# Swaps in a minibinder against a bacterial SDR family oxidoreductase

The target is a bacterial SDR family oxidoreductase.

Target sequence: MIGFTRALALELAPQQITVNAICPGWVDTEMAEQGMRAGAAASDMTFEEFREGALGRVPIKRIIQPEEVADLVAFLASPAAAAITGQTYNICGGQSMD

Starting binder: ENTYLFEDENGSPVLLFLRSGGEPTVVIAVRRERPVDTVRVRDPDGRVIEVDVREAVARLLRR

Modelled complex:
């Protein structure tokens, strides 16, 4: 994903197009719940045990809300972000630091 | 793997949403000559509707 974003950003920059990627951490969604259920089953845990462990590894100690991701996307789409291209953003509460 | 392609009012792609292995990734491409705050989305009925880009992302993530 990072390499794809960089390549596309370089290719499209002469056309005045910026390209950025957003990699969310655990977001409060049905998809994340399904992923946690699968992880719990694979680890022989309850859903609650798996969820507590997963969120406990997040430095801000909470799940990310979909609106927080949407706000970042909206910012990157805004005129204020015109000089931002080729970047990948982890919005994960500090779970991943690249 | 779910892949979604959103377009601005000119039909240019502005949002690519990927769900693979349970880990979502969003790639956004923005034409700076004509900034947009809406995108065109194909609904389940096949109709193309125009929605706020913030709302589109929030709705896709909640699914």
């Amino acid at each position: 994903m990072i390499g794809f974003t960089r390549a596309l950003a370089l290719e499209l920059a002469p056309q005045q197009i910026t390209v950025n990627a957003i990699c969310p951490g655990w977001v409060d969604t049905e998809m994340a719940e399904q992923g946690m259920r699968a992880g719990a089953a694979a680890s022989d845990m309850t859903f609650e045990e798996f969820r507590e462990g997963a969120l406990g590894r997040v430095p801000i100690k909470r799940i990310i809300q979909p609106e927080e991701v949407a706000d970042l996307v909206a910012f990157l789409a805004s005129p204020a972000a015109a000089a931002i291209t080729g970047q990948t953003y982890n919005i994960c509460g500090g779970q991943s630091m690249d | 793997e779910n892949t979604y392609l959103f377009e601005d009012e000119n039909g240019s792609p502005v949002l690519l949403f990927l769900r693979s292995g349970g880990e979502p990734t969003v790639v956004i491409a923005v034409r700076r000559e004509r900034p947009v705050d809406t995108v065109r989305v194909r609904d389940p009925d096949g109709r193309v509707i125009e929605v706020d880009v913030r709302e589109a992302v929030a709705r896709l993530l909640r699914r």

Every structure and every change in binding described here is predicted, not measured.

## A58→R + L61→V + R63→E

Q: What do three swaps near the binder's C-terminus do?

A: By the model, binding is about as likely as before, so the parent stays. On the binder's helix, R58 rests against target P66 and E67, where alanine only grazed P66 and A70. V61 keeps leucine's contacts with target P66 and V69 and adds target V27. Position 63 remains peripheral.

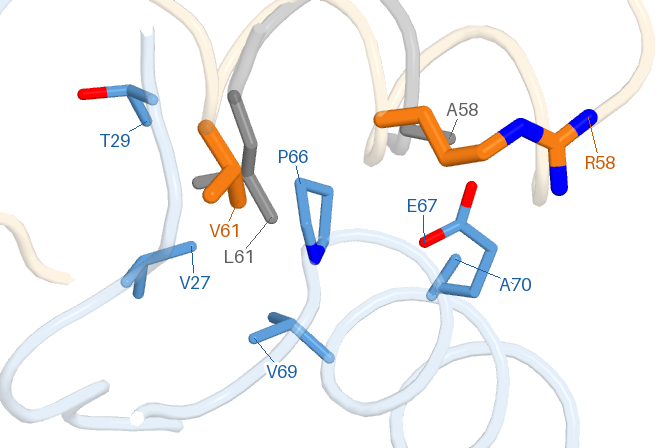
L61→V + A58→R near target P66, E67 and V69, with old side chains gray, new ones orange and target residues blue. Dashes in these pictures mark polar contacts in a single prediction; the text goes by what most predictions agree on, which may be fewer bonds.

## E23→N + A58→L

Q: What if position 58 takes leucine, and a loop glutamate becomes asparagine?

A: The model finds this candidate more likely to bind, and it becomes the parent. L58 covers target P66, E67 and A70, plausibly filling space alanine left empty. N23 newly brushes target P24 and G25, so either swap may contribute.

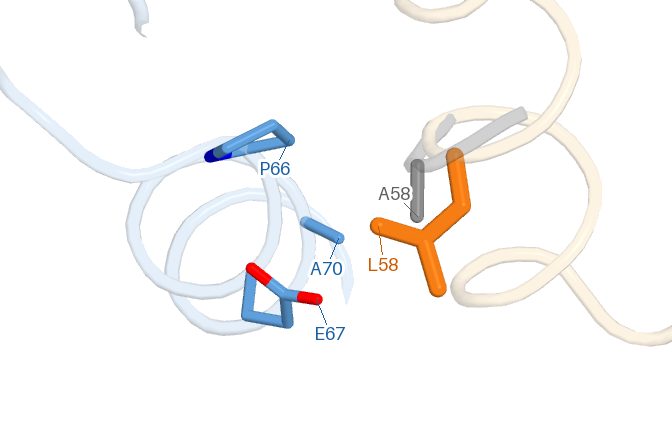
A58→L beside target P66, E67 and A70.

## T25→P + V30→I + R63→Q

Q: How does a larger side chain on the binder's third strand fare alongside two loop swaps?

A: Binding is predicted to be more likely, and all three carry forward. I30 keeps its backbone hydrogen bond to target T18 and touches L76 as well as A77. P25 retains target M1 and adds C23, while Q63 has no lasting contact. Broader nonpolar contact may explain the gain.

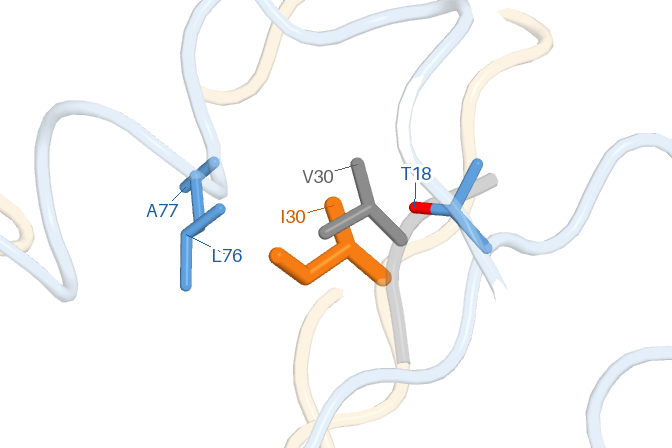
V30→I beside target T18, L76 and A77.

## F17→W + V57→R

Q: What about tryptophan on the second strand and arginine on the helix?

A: This candidate is far less likely to bind, by the model, and is dropped. In the parent, V57 sits against target A70 and V73, and F17 skims V73. Extra bulk and charge may suit that nonpolar patch poorly, but the candidate cannot be placed reliably.

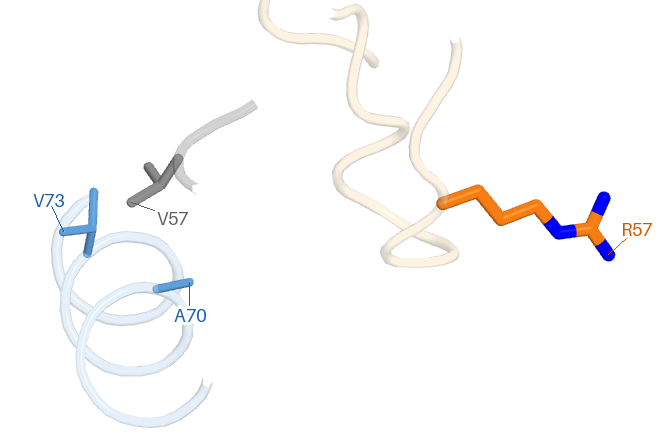
V57→R laid onto the parent's pose, near target A70 and V73.

## R19→D

Q: Does reversing a charge on the second strand matter?

A: It makes binding more likely in the model, and D19 is kept. Arginine only brushed target M31, and aspartate has no stable partner. Elsewhere, binder R32 gains contact with target A77, and binder V53 with target A74. The local contacts do not explain the gain.

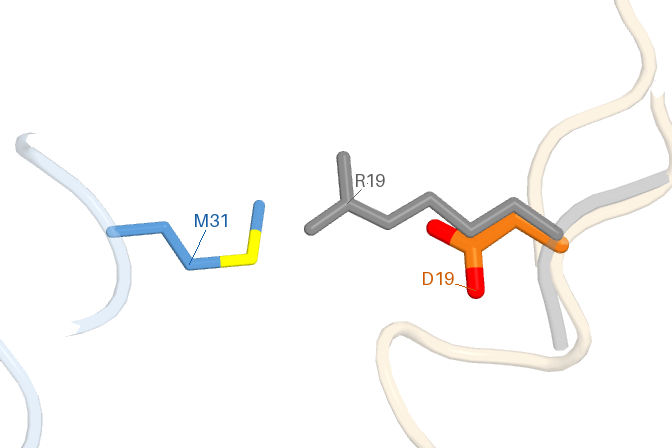
R19→D near target M31.

## E33→P

Q: What does proline do in the loop after the third strand?

A: Predicted binding becomes far less likely, so E33 stays. Proline still touches target Q16, but the binder moves. Its V26 and I28 lose backbone hydrogen bonds to target I22 and N20, while its V27 picks up I22. Proline's rigid backbone may conflict with this parent's strand alignment.

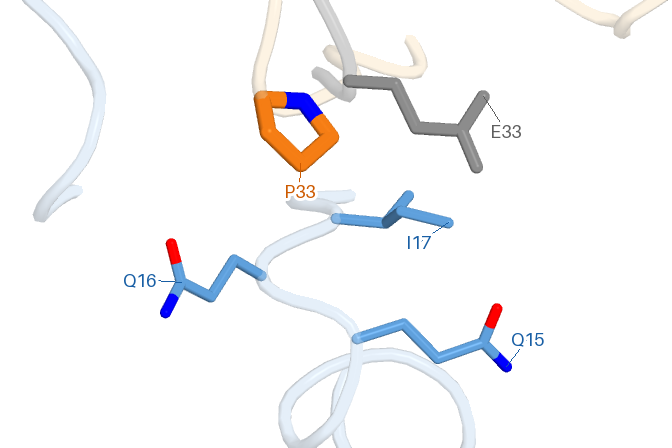
E33→P beside target Q15, Q16 and I17.

## I28→L + R32→M + E33→T

Q: Suppose the third strand and its following loop change together?

A: The model makes this candidate much less likely to bind, and the parent stands. R32 hydrogen-bonded to target T18 and the backbones of Q16, L76, A77, S78 and A81; methionine merely touches I17. The binder shifts, and position 28 gives up target N20, I22 and V73 for M1, F4, T5 and A21. Lost strand pairing probably contributes, though no swap is isolated.

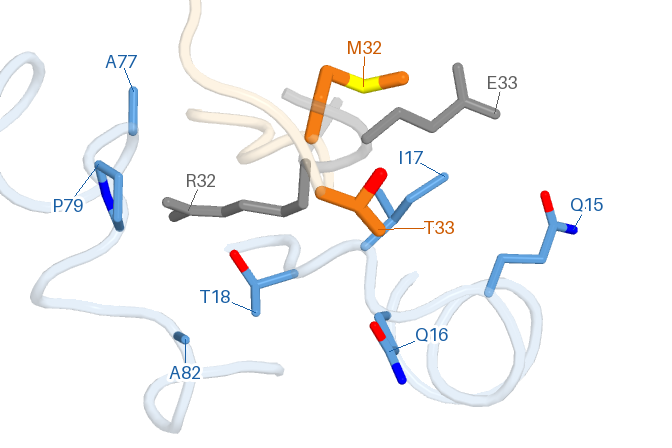
R32→M + E33→T near target Q16, I17, T18 and A82.

## F6→I + V27→I + R32→Q

Q: And glutamine at 32, with isoleucines on the first and third strands?

A: This candidate is more likely to bind, by the model, and becomes the parent. Q32 only grazes target Q16 and I17, but the strand slides by about one residue. I27 leaves target M1 for V73 and replaces binder V26 in pairing with target I22. Binder R31 now hydrogen-bonds to target Q16 and T18 and lies against A77, S78 and A82, apparently inheriting R32's role. Position 6 stays off the interface. Which swap drives the slide is unresolved.

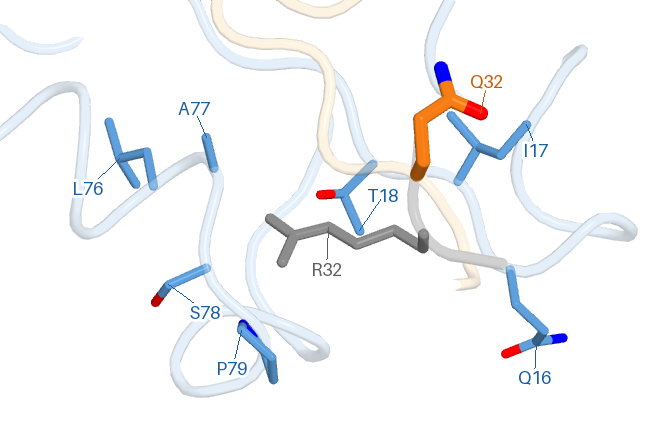
R32→Q near target Q16, I17, T18 and A77.

## L15→W + R31→V + L61→H

Q: What follows from changing two strands and the helix at once?

A: Modelled binding is far less likely, and nothing is kept. Valine cannot make R31's side-chain hydrogen bonds near target Q16 and T18. Histidine brings polarity where L61 met target P66 and V69, and tryptophan adds bulk where L15 skimmed target V73. Any could matter, as no dependable complex emerges.

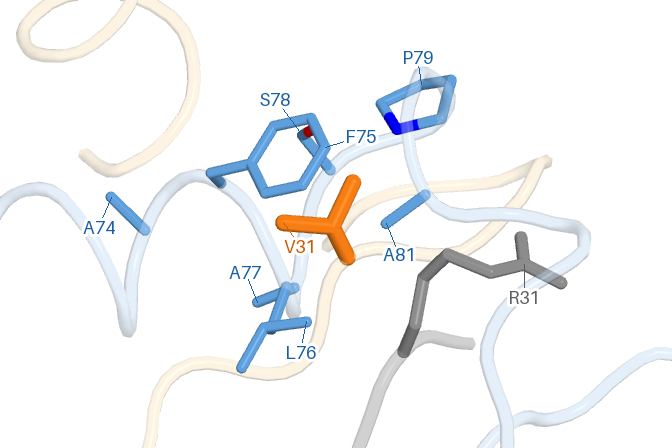
R31→V laid onto the parent's pose, near target A77, S78 and A81.

## E1→S + I30→F + R31→P

Q: How about phenylalanine and proline on the third strand, plus an N-terminal serine?

A: The computed chance of binding falls sharply, so the parent remains. In a shifted pose, P31 touches target Q16 without arginine's hydrogen bonds, F30 leans on target I17, and binder I27 unpairs from target I22. Position 1 makes no lasting contact. Proline lacks a backbone NH, which may disrupt pairing with target T18.

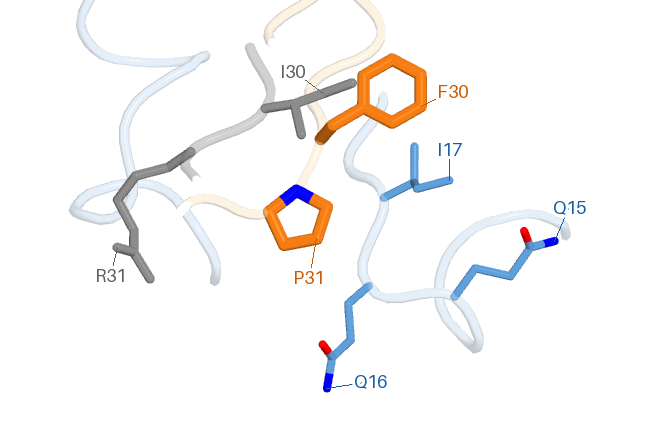
R31→P + I30→F near target Q15, Q16 and I17, with the old binder laid onto the new pose.

## V53→L

Q: What does one extra carbon do at this helix position?

A: The model sees essentially the same likelihood of binding, and valine stays. The side chain trades target A74 for V73, while binder I27 adds contact with target I22. One nonpolar contact seems to substitute for another.

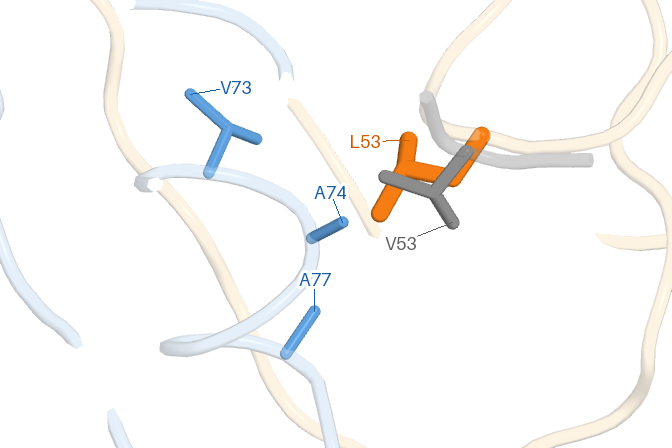
V53→L beside target V73, A74 and A77.

## Q32→M + L58→D

Q: What if the loop takes methionine and the helix takes aspartate?

A: The candidate is predicted to be far less likely to bind and is set aside. It has no trustworthy placement. Q32 had little contact to lose, whereas L58 covered target P66, E67 and A70. Aspartate could forfeit that packing and repel E67, although neither swap is tested alone.

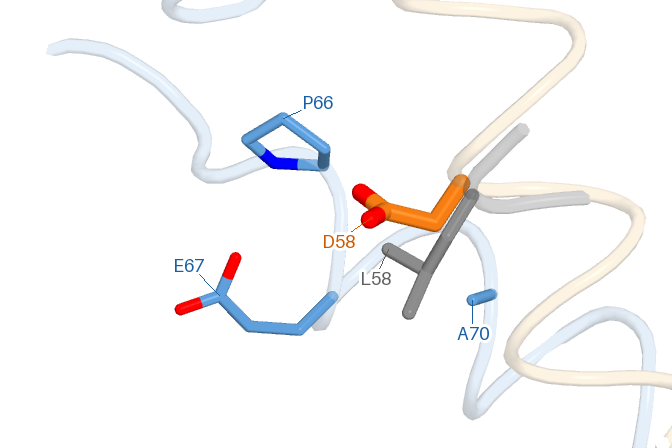
L58→D near target P66, E67 and A70.

## E33→P

Q: How does proline at 33 behave in the present parent?

A: Binding is neither more nor less likely to any clear degree, by the model, so E33 remains. Both residues touch target Q16, and the pose holds. Earlier, this swap was costly and moved the strand. With the strand already shifted, the loop may now accommodate proline.

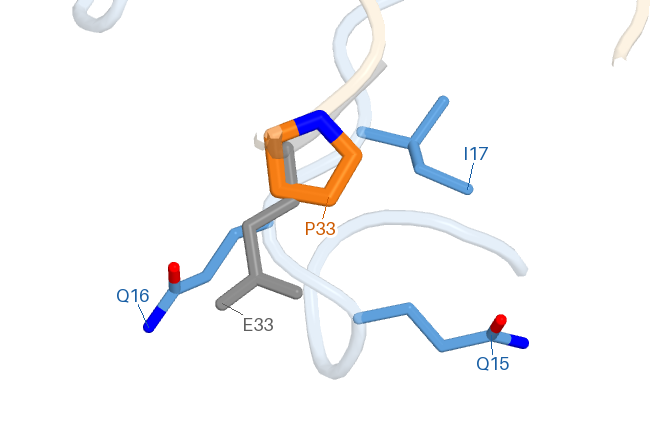
E33→P beside target Q15, Q16 and I17.

## L61→N

Q: What happens with a polar residue of similar size near the helix's end?

A: The model rates it less likely to bind, and leucine stays. L61 nestled against target P66 and V69; asparagine only skims T29 and P66. Binder R62 also loses its salt bridge to target E67. Since valine was tolerated in an earlier combination, nonpolar character seems to matter here.

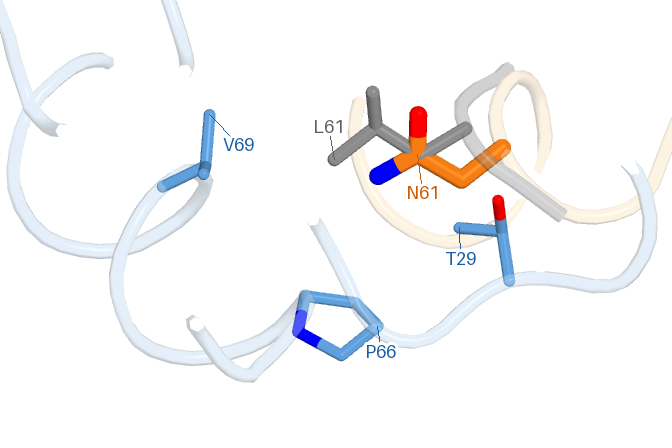
L61→N near target T29, P66 and V69.

## E1→Q + I30→A

Q: What comes of alanine on the third strand and glutamine at the N-terminus?

A: Binding becomes far less likely in the prediction, and both are dropped. Position 1 remains uninvolved. A30 pairs with target T18, which I30 only brushed, and touches A77. The strand slips back, with binder V26 and I28 again pairing with target I22 and N20. Isoleucine may help hold the newer alignment.

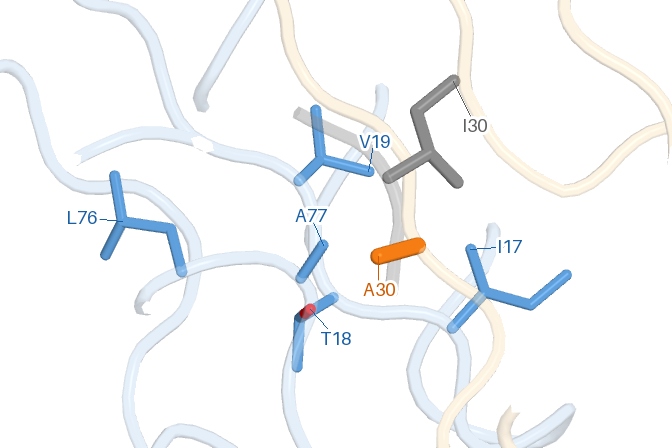
I30→A near target I17, T18, V19 and A77.

## L18→A + I30→T + L58→T

Q: What if three large nonpolar side chains, on two strands and the helix, shrink?

A: By the model, this candidate is much less likely to bind, leaving the parent in place. A18 nearly loses target M1, and T58 only grazes target P66, E67 and A70. T30 pairs with target T18 as the strand returns to its older alignment. Both thinner packing and slippage may contribute.

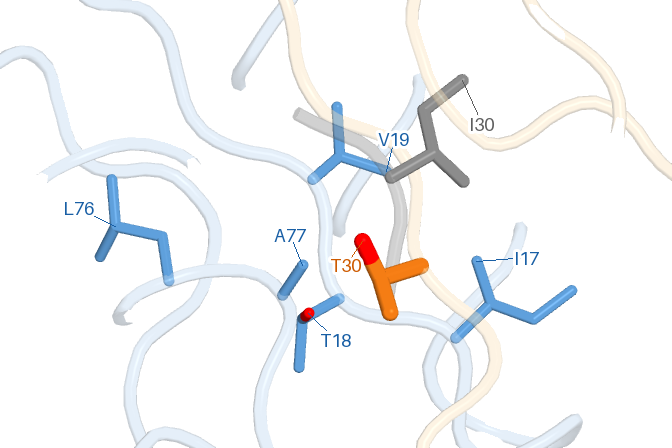
I30→T near target I17, T18, V19 and A77.

## What this target wants

The best design is F6→I + R19→D + E23→N + T25→P + V27→I + V30→I + R32→Q + A58→L + R63→Q. The model places it confidently and finds it far more likely to bind than the starting binder.

Final binder: ENTYLIEDENGSPVLLFLDSGGNPPVIIAIRQERPVDTVRVRDPDGRVIEVDVREAVLRLLRQ

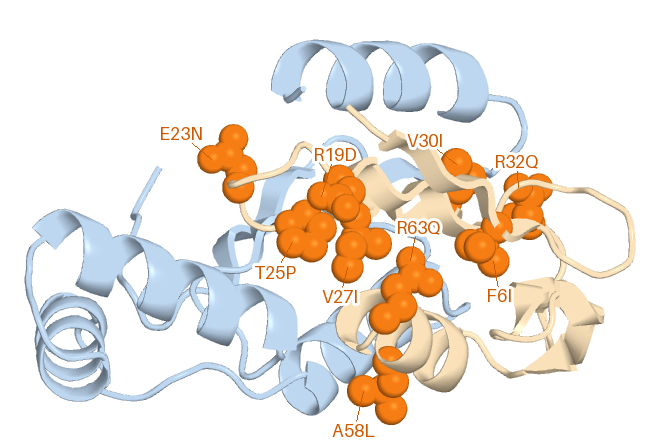
The whole final complex, with the target pale blue, the binder pale orange and side chains that differ from the start as orange spheres.

The predictions favor a binder strand whose I27, A29 and R31 pair with the backbones of target I22, N20 and T18. Arginine at 31 supplies reach and hydrogen bonds, and isoleucine at 30 appears to support this alignment. Nearby, binder L16 and L18 cover target F4 and M1.

On the binder's helix, they favor nonpolar side chains at 53, 57, 58 and 61 against target P66, V69, A70, V73 and A74. Binder R54 and R62 flank these, forming salt bridges to target D71 and E67.

They disfavor asparagine at binder position 61. Less certainly, because the swaps come in groups, they disfavor arginine at 57, aspartate or threonine at 58, small residues at 30, and replacing R31. Swaps at 32 and 33 need judging in context, since their predicted effect seems to depend on how the strand lines up.